Q: What is the target?

A: It is an archaeal RNA 2',3'-cyclic phosphodiesterase. The binder's site mixes aromatic side chains with many arginines and lysines, mostly on strands and loops.

Q: Here is the target sequence: MPRSFIAIEANEEVRNSLNEVQKELEQTGADLKLVRSENIHMTLRFLGDISEDRVGLFEDVINKASKTDPFQIRVKGLGVFPDPGFIRVVWAGVSEGSEKVTSLRREVDKELDKINHPPDDKEFTPHFTIARVKSGKAKSEINSIVENKSDEEWGIVKVDRIELKESELTSKGPIYTTLEKAELG

And here is the starting design, a 64-residue minibinder: MKFKLKPPSEITNKEVEEMLKALKKNPDIEIEFDDEVELEISYYPKTLDGFIKALVKYIRRNQQ

Computed backbone of the complex, before any changes:
């Protein structure tokens, strides 16, 4: 059963800016798996396995949660997690609009609760994953790039819809398919 | 040392314990996950210990 998630798509400007960062990350020699340009997105909520006969419930969730005005986010800076001593993910952050994304996540969580989907107790921080890190090789070089680009801006995204997506893992990485789109407003 | 995490349905508790012990001794070891595992566990643990807790929780939930 493919795994499903609710997401906000990046745009071409942000993807192009982040591709340049990915090239720098590759040049460090780190053990990386780069996120393909078309796969760069913000996960609003991971859902896990959902059965095909329940997809309509999740479509309803995003349609009900999307009854808020469109807004903009500024994609800025880089981070790692869990921390600079143990890097598993390199990500681009959100400055302006971060609180509106967090509010949108809360509306999604409210609607998921109404259909008895299990809660997610993890702290939510808006971000766009650009690379996954397999080992500590070249860790100091990754950290240097992250620190040097903490004030760099990657673009503006107009958040005017959210999407229900599924992930299928292939030998060339994941393929994401959109099951439903919900326009904000 | 390299670990490739199997799906939760295929991984034993002993294998998980061995990986976690190795990771605590040397956080620079190579560990490979499927991208879907990373989607589910990887945002915002703030420490290695937090990441370990999230990983154990993920595995336990998906072994049921």
């Amino acid at each position: 059963m493919p795994r499903s998630f609710i997401a906000i798509e990046a745009n071409e400007e942000v993807r192009n800016s982040l591709n340049e960062v990915q090239k720098e990350l590759e040049q460090t020699g780190a053990d990386l798996k780069l996120v393909r340009s078309e796969n760069i997105h913000m996960t609003l909520r991971f859902l896990g396995d959902i059965s095909e006969d329940r997809v309509g419930l999740f479509e309803d969730v995003i349609n009900k949660a999307s009854k808020t005005d469109p807004f903009q986010i500024r994609v800025k800076g880089l981070g790692v997690f869990p921390d600079p001593g143990f890097i598993r993910v390199v990500w681009a952050g959100v400055s302006e609009g971060s609180e509106k994304v967090t509010s949108l996540r809360r509306e999604v969580d409210k609607e998921l609760d109404k259909i008895n989907h299990p809660p997610d107790d993890k702290e939510f921080t808006p971000h766009f994953t650009i690379a996954r890190v397999k080992s500590g090789k070249a860790k100091s070089e990754i950290n240097s790039i992250v620190e040097n680009k903490s004030d760099e801006e990657w673009g503006i995204v107009k958040v005017d819809r959210i999407e229900l997506k599924e992930s299928e893992l292939t030998s060339k990485g994941p393929i994401y398919t959109t099951l439903e789109k919900a326009e904000l407003g | 040392m390299k670990f490739k995490l199997k799906p939760p349905s295929e991984i034993t508790n002993k294998e998980v314990e061995e990986m976690l012990k190795a990771l605590k001794k040397n956080p620079d070891i190579e560990i490979e996950f499927d991208d879907e595992v990373e989607l589910e566990i990887s945002y915002y643990p703030k420490t290695l210990d937090g990441f370990i807790k999230a990983l154990v929780k993920y595995i336990r939930r998906n072994q049921q």

How do they meet?

A: The binder's second helix lies against target R3, K33, F46 and R132. Its second strand and the preceding loop follow target K134 to G136, while its third helix covers target F86. All structures and outcomes here are predictions, untested by experiment.

Q: Each step modifies the best so far, the working design. What does D28E/Y44F do?

A: It ranks worse. Binder D28 makes a salt bridge with target K139 and a backbone hydrogen bond with G136, while binder Y44 rests on target H127. The substitutions lengthen the acid and remove the tyrosine's hydroxyl, but the variant has no reliable placement to show which matters.

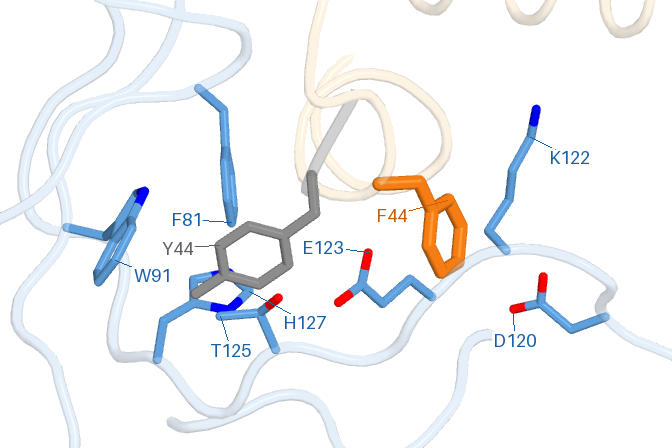
Y44F near target D120, K122 and H127, with the old side chain gray, the new one orange and target residues blue. Each close-up shows one of several predicted models, with close polar atoms joined by dashes; the text counts only contacts that most of the models share.

Q: What about L23S/E38N?

A: Predicted binding is reduced. Binder L23 contacts target F86, and binder E38 pairs with target R132. Serine gives up hydrophobic surface and asparagine gives up charge, though their contacts are uncertain.

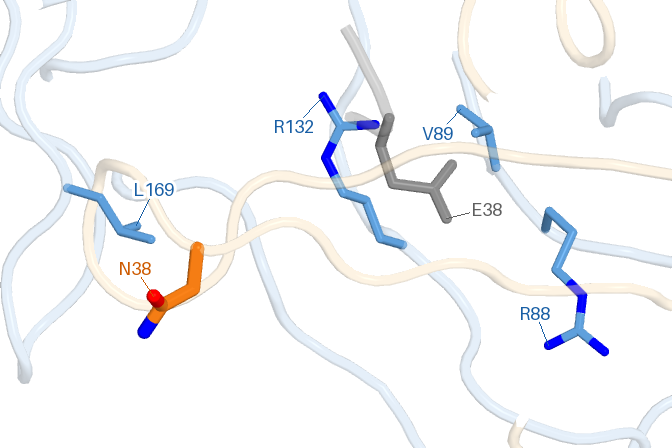
E38N, laid onto the earlier pose, near target R88, V89 and R132.

Q: And I29L/D35A/Y44F?

A: This is a poorer predicted binder, without a dependable pose. Binder I29 only grazes the target, but D35 forms a salt bridge with target K33 that alanine cannot make. That loss may contribute, as may the missing hydroxyl at binder position 44.

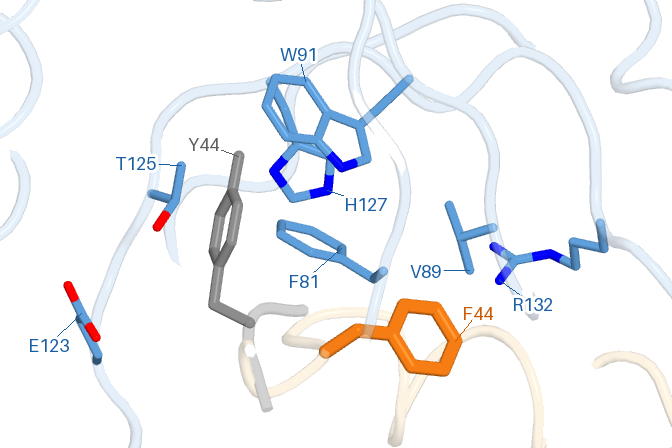
Y44F near target F81, T125 and H127.

Q: How does P27W/D35M fare?

A: It is inferior by the score. A bulky tryptophan replaces the loop proline against target F86, and methionine removes the charge facing target K33. The model cannot place this variant confidently, so the cause stays open.

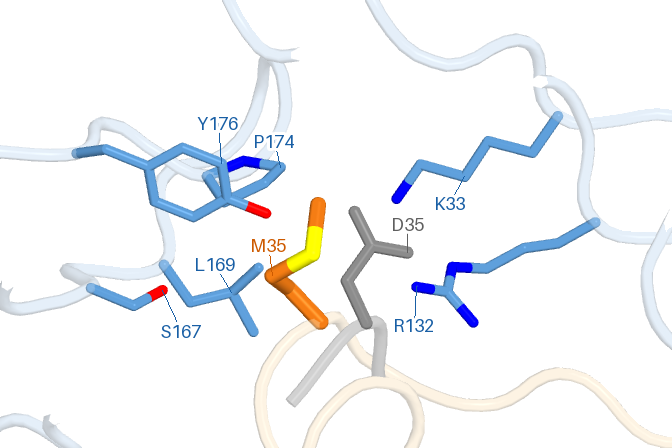
D35M, overlaid on the earlier pose, near target K33, R132 and P174.

Q: What happens with I31Y/P45Y?

A: The design is less likely to bind, by the model. Binder I31 shares a backbone hydrogen bond with target K134, and binder P45 sits against target P82. The larger rings may be hard to accommodate, but their positions are unresolved.

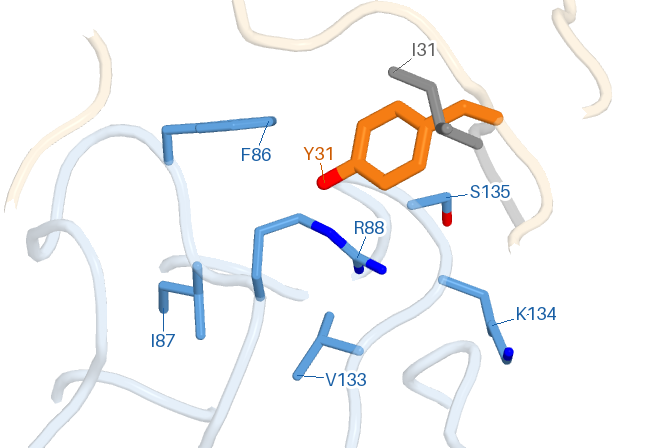
I31Y near target F86, R88 and K134.

Q: And E36D/E40Q/K46A?

A: It ranks worse, with an uncertain pose. Binder E36 and E40 both meet target R3, the latter through a salt bridge, while binder K46 hardly reaches the target. Shortening one acid and neutralizing the other plausibly disturbs the contact with that arginine.

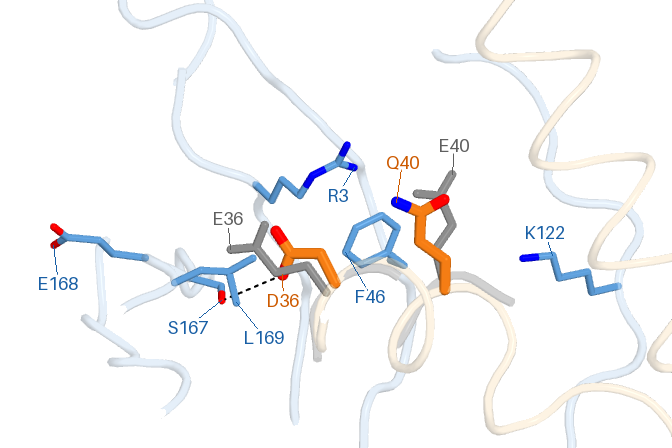
E36D and E40Q near target R3, F46 and S167.

Q: What does L23V/E38D/E40D give?

A: A poorer predicted binder. Each side chain keeps its character but loses a carbon, so they may fall short of target F86, R132 and R3, respectively. No trustworthy structure confirms that.

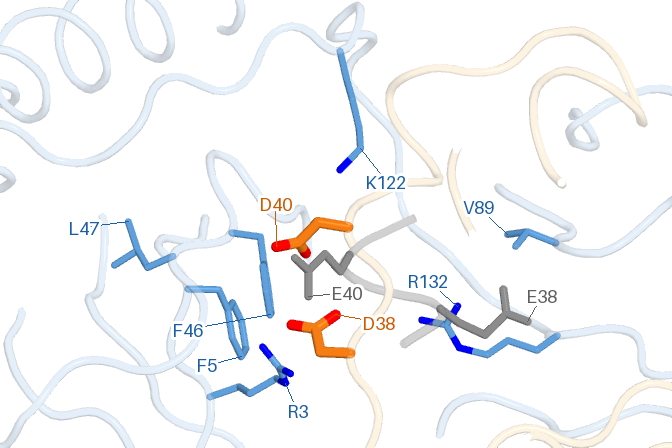
E40D and E38D, superimposed on the earlier pose, near target R3, F46 and R132.

Q: How about E40L/L48I?

A: Predicted binding is reduced, so the start remains the working design. Leucine cannot keep the salt bridge to target R3, and isoleucine changes the shape presented to target F86. The pose is unreliable and the effects cannot be separated, though every variant so far lacking binder E40 ranks worse.

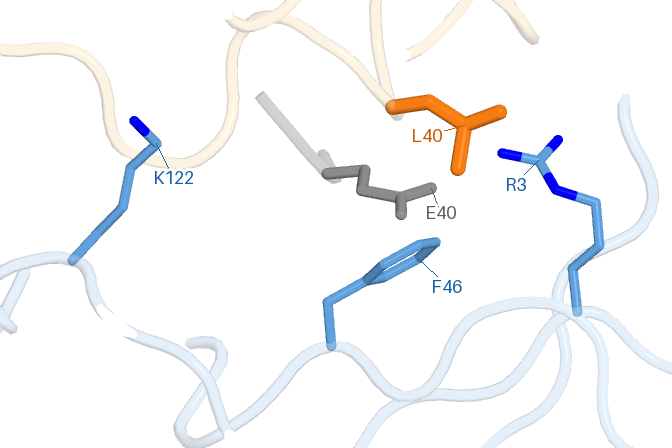
E40L near target R3, F46 and K122.

Q: What does L39D/T47S do?

A: It ranks better and becomes the working design. Binder L39, in the second helix, lies against target F46. Aspartate keeps that contact and adds a salt bridge to target R132, which binder D35 now touches too. Binder S47, like the threonine, only skims target P82 and D83. The new charge pair is the likelier explanation, although neither substitution is tested alone.

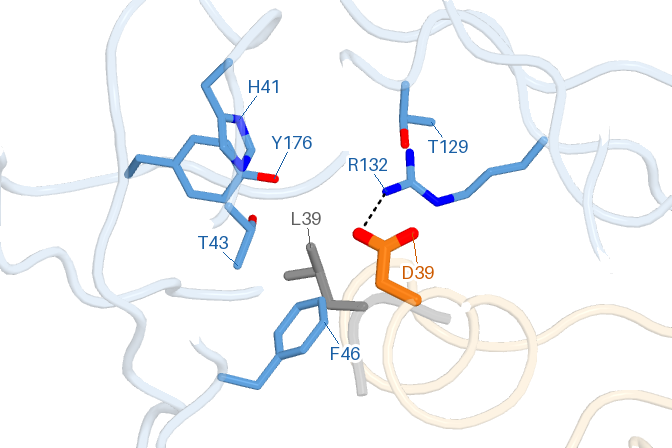
L39D near target F46, T129 and R132.

Q: And P27I/Y43N on that background?

A: The variant is inferior by the score. In the working design, binder Y43 nestles against target F46, F81 and H127, whereas the small, polar asparagine just brushes H127. Isoleucine loses the proline's contact with target F86, and neighboring binder D28 loses its bonds to target G136 and K139. Either site could account for the result.

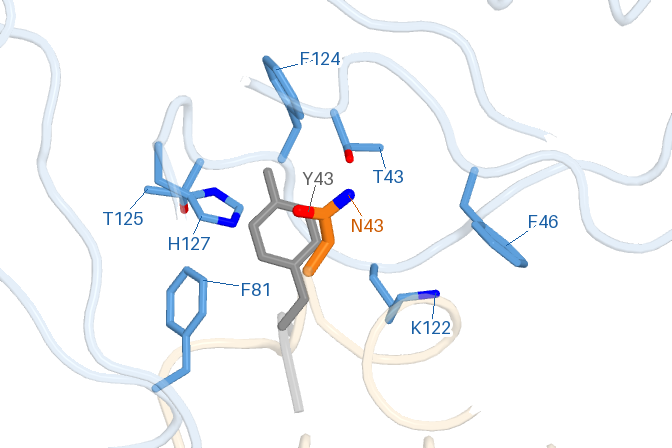
Y43N near target F46, F81 and H127.

Q: What about E38M/S42A/P45A?

A: Predicted binding is improved, and all three carry forward. Binder S42 and P45 make only marginal contact in the working design, while the alanines settle against target F81 and P82, respectively. Small nonpolar groups seem to suit those rings. Binder E38, by now paired with target R88, becomes a methionine with no steady contact, so that salt bridge is dispensable in this combination.

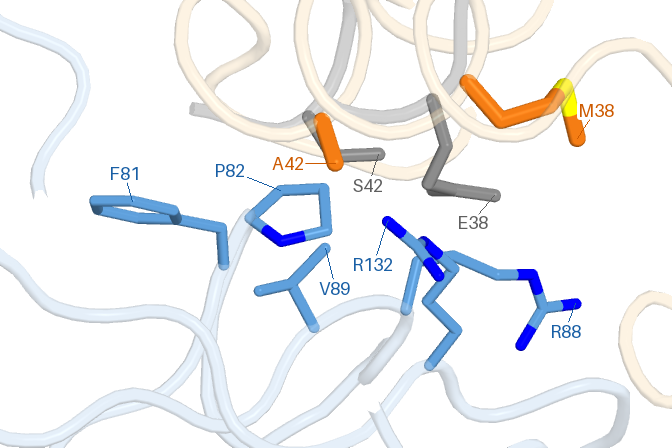
S42A and E38M near target F81, P82 and R88.

Q: How does Y43F/L48Y/Y58F compare?

A: It ranks far worse. Binder F43 keeps the aromatic contacts but lacks the hydroxyl that bonds to the backbone of target T125. Binder Y48 still meets target F86, and binder position 58 stays peripheral. The lost hydrogen bond is a plausible cause, though the added bulk at 48 could also matter.

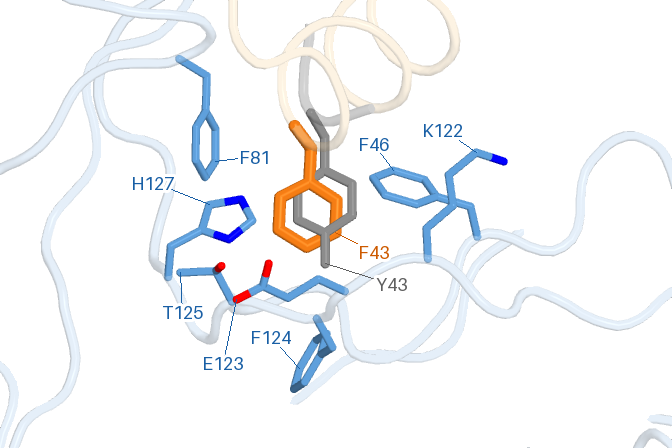
Y43F near target F46, F81, T125 and H127.

Q: And I31L/E36L?

A: This is a better predicted binder and the new working design. Binder E36 touches target R3 and S167 and hydrogen-bonds to Y176. Leucine instead lies against target R3 and F5, suggesting that a hydrophobic side chain suits this spot beside an aromatic ring. Binder L31 restores the backbone hydrogen bond to target K134, which I31 no longer makes, and binder E32 gains contact with that lysine. Either substitution may contribute.

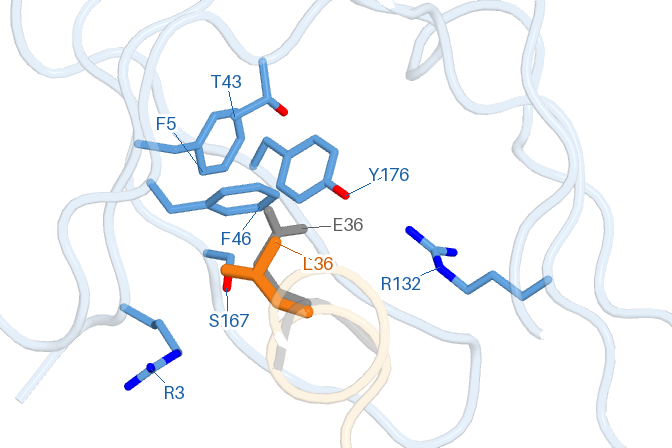
E36L near target R3, F5, S167 and Y176.

Q: What comes of S9K/I29A/L48V?

A: Predicted binding is about unchanged, and the working design stays. Binder position 9 has no stable target contact either way, position 29 remains marginal, and valine at 48 preserves the contact with target F86. These positions appear to allow some variation.

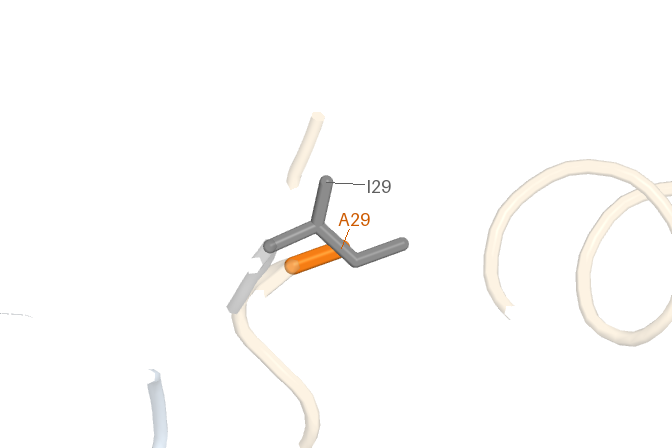
I29A, with no target residue close enough to be drawn.

Q: What about I29A/Y43Q/D49E?

A: It is far inferior by the score. Binder Q43 keeps the hydrogen bond to target T125 and the contact with F81, but loses the tyrosine's packing against F46, K122 and H127. Binder A29 gains a backbone hydrogen bond to target R88, and binder position 49 remains without a steady partner. Losing the ring looks like the main cost.

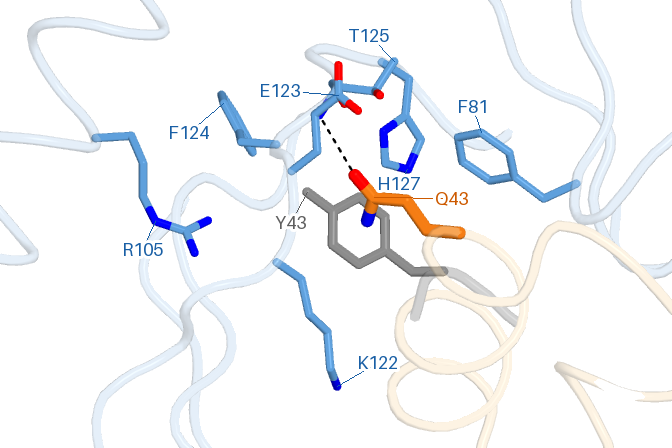
Y43Q near target F81, T125 and H127.

Q: How does L36V/A42K/L48F do?

A: It is much less likely to bind, by the model. The shorter binder V36 loses target F5. Binder K42 trades alanine's contact with target F81 for V89 and hydrogen bonds to H127 and T129, while binder F48 stays on target F86. Lost hydrophobic contact or extra bulk may outweigh the new bonds, but no single cause is isolated.

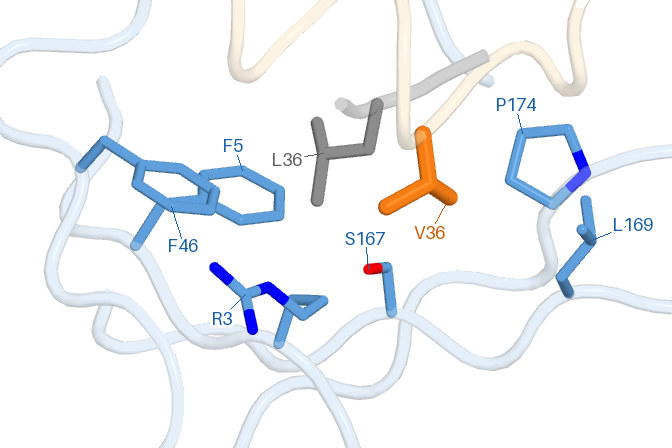
L36V near target R3, F5 and S167.

Q: And I29A/Y43Q?

A: Predicted binding is greatly reduced, so the drop does not require D49E. Glutamine again keeps the bond to target T125 without the ring's broad packing, and binder E40 loses its salt bridge to target R3. Since I29A is tolerated in an earlier step, Y43Q is the likely cause.

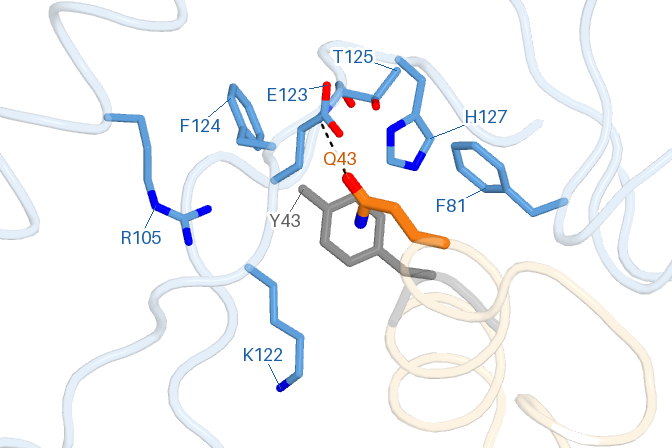
Y43Q near target F81, K122, T125 and H127.

Q: Which design is best overall?

A: The one carrying I31L/E36L/E38M/L39D/S42A/P45A/T47S. It ranks far better than the start, and its predicted interface is confident.

Its sequence is: MKFKLKPPSEITNKEVEEMLKALKKNPDIELEFDDLVMDEIAYYAKSLDGFIKALVKYIRRNQQ

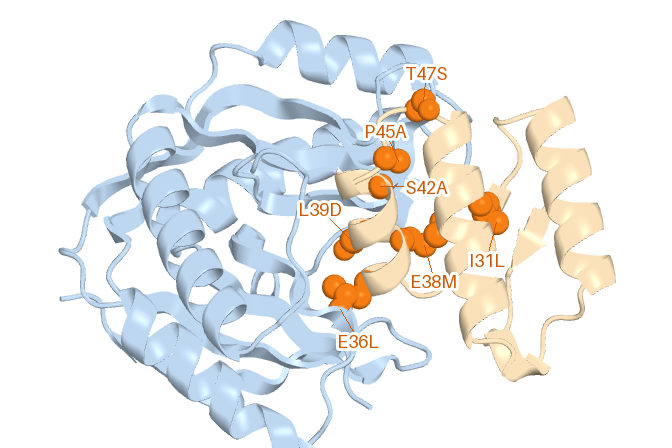
The final complex, with the target pale blue, the binder pale orange and side chains that differ from the start as orange spheres.

Q: What does this target want from a binder?

A: The predictions favor a second helix that combines acids with well-fitted nonpolar groups. Binder D35, D39 and E40 pair with target K33, R132 and R3, while binder L36 reaches target F5. Small alanines at binder 42 and 45 fit against target F81 and P82. Binder Y43 supplies both a ring for target F46, F81 and H127 and a hydroxyl for T125, and binder Y44 hydrogen-bonds to target D120.

Around that helix, the favored design covers target F86 with binder P27, L48 and F51, and makes backbone hydrogen bonds from binder D28 and L31 to target G136 and K134. Because the substitutions come in groups, individual preferences are inferences. On the binder, the predictions argue against replacing Y43 or P27, removing the charge at 35 or 40, and putting large side chains at 42, 45 or 48.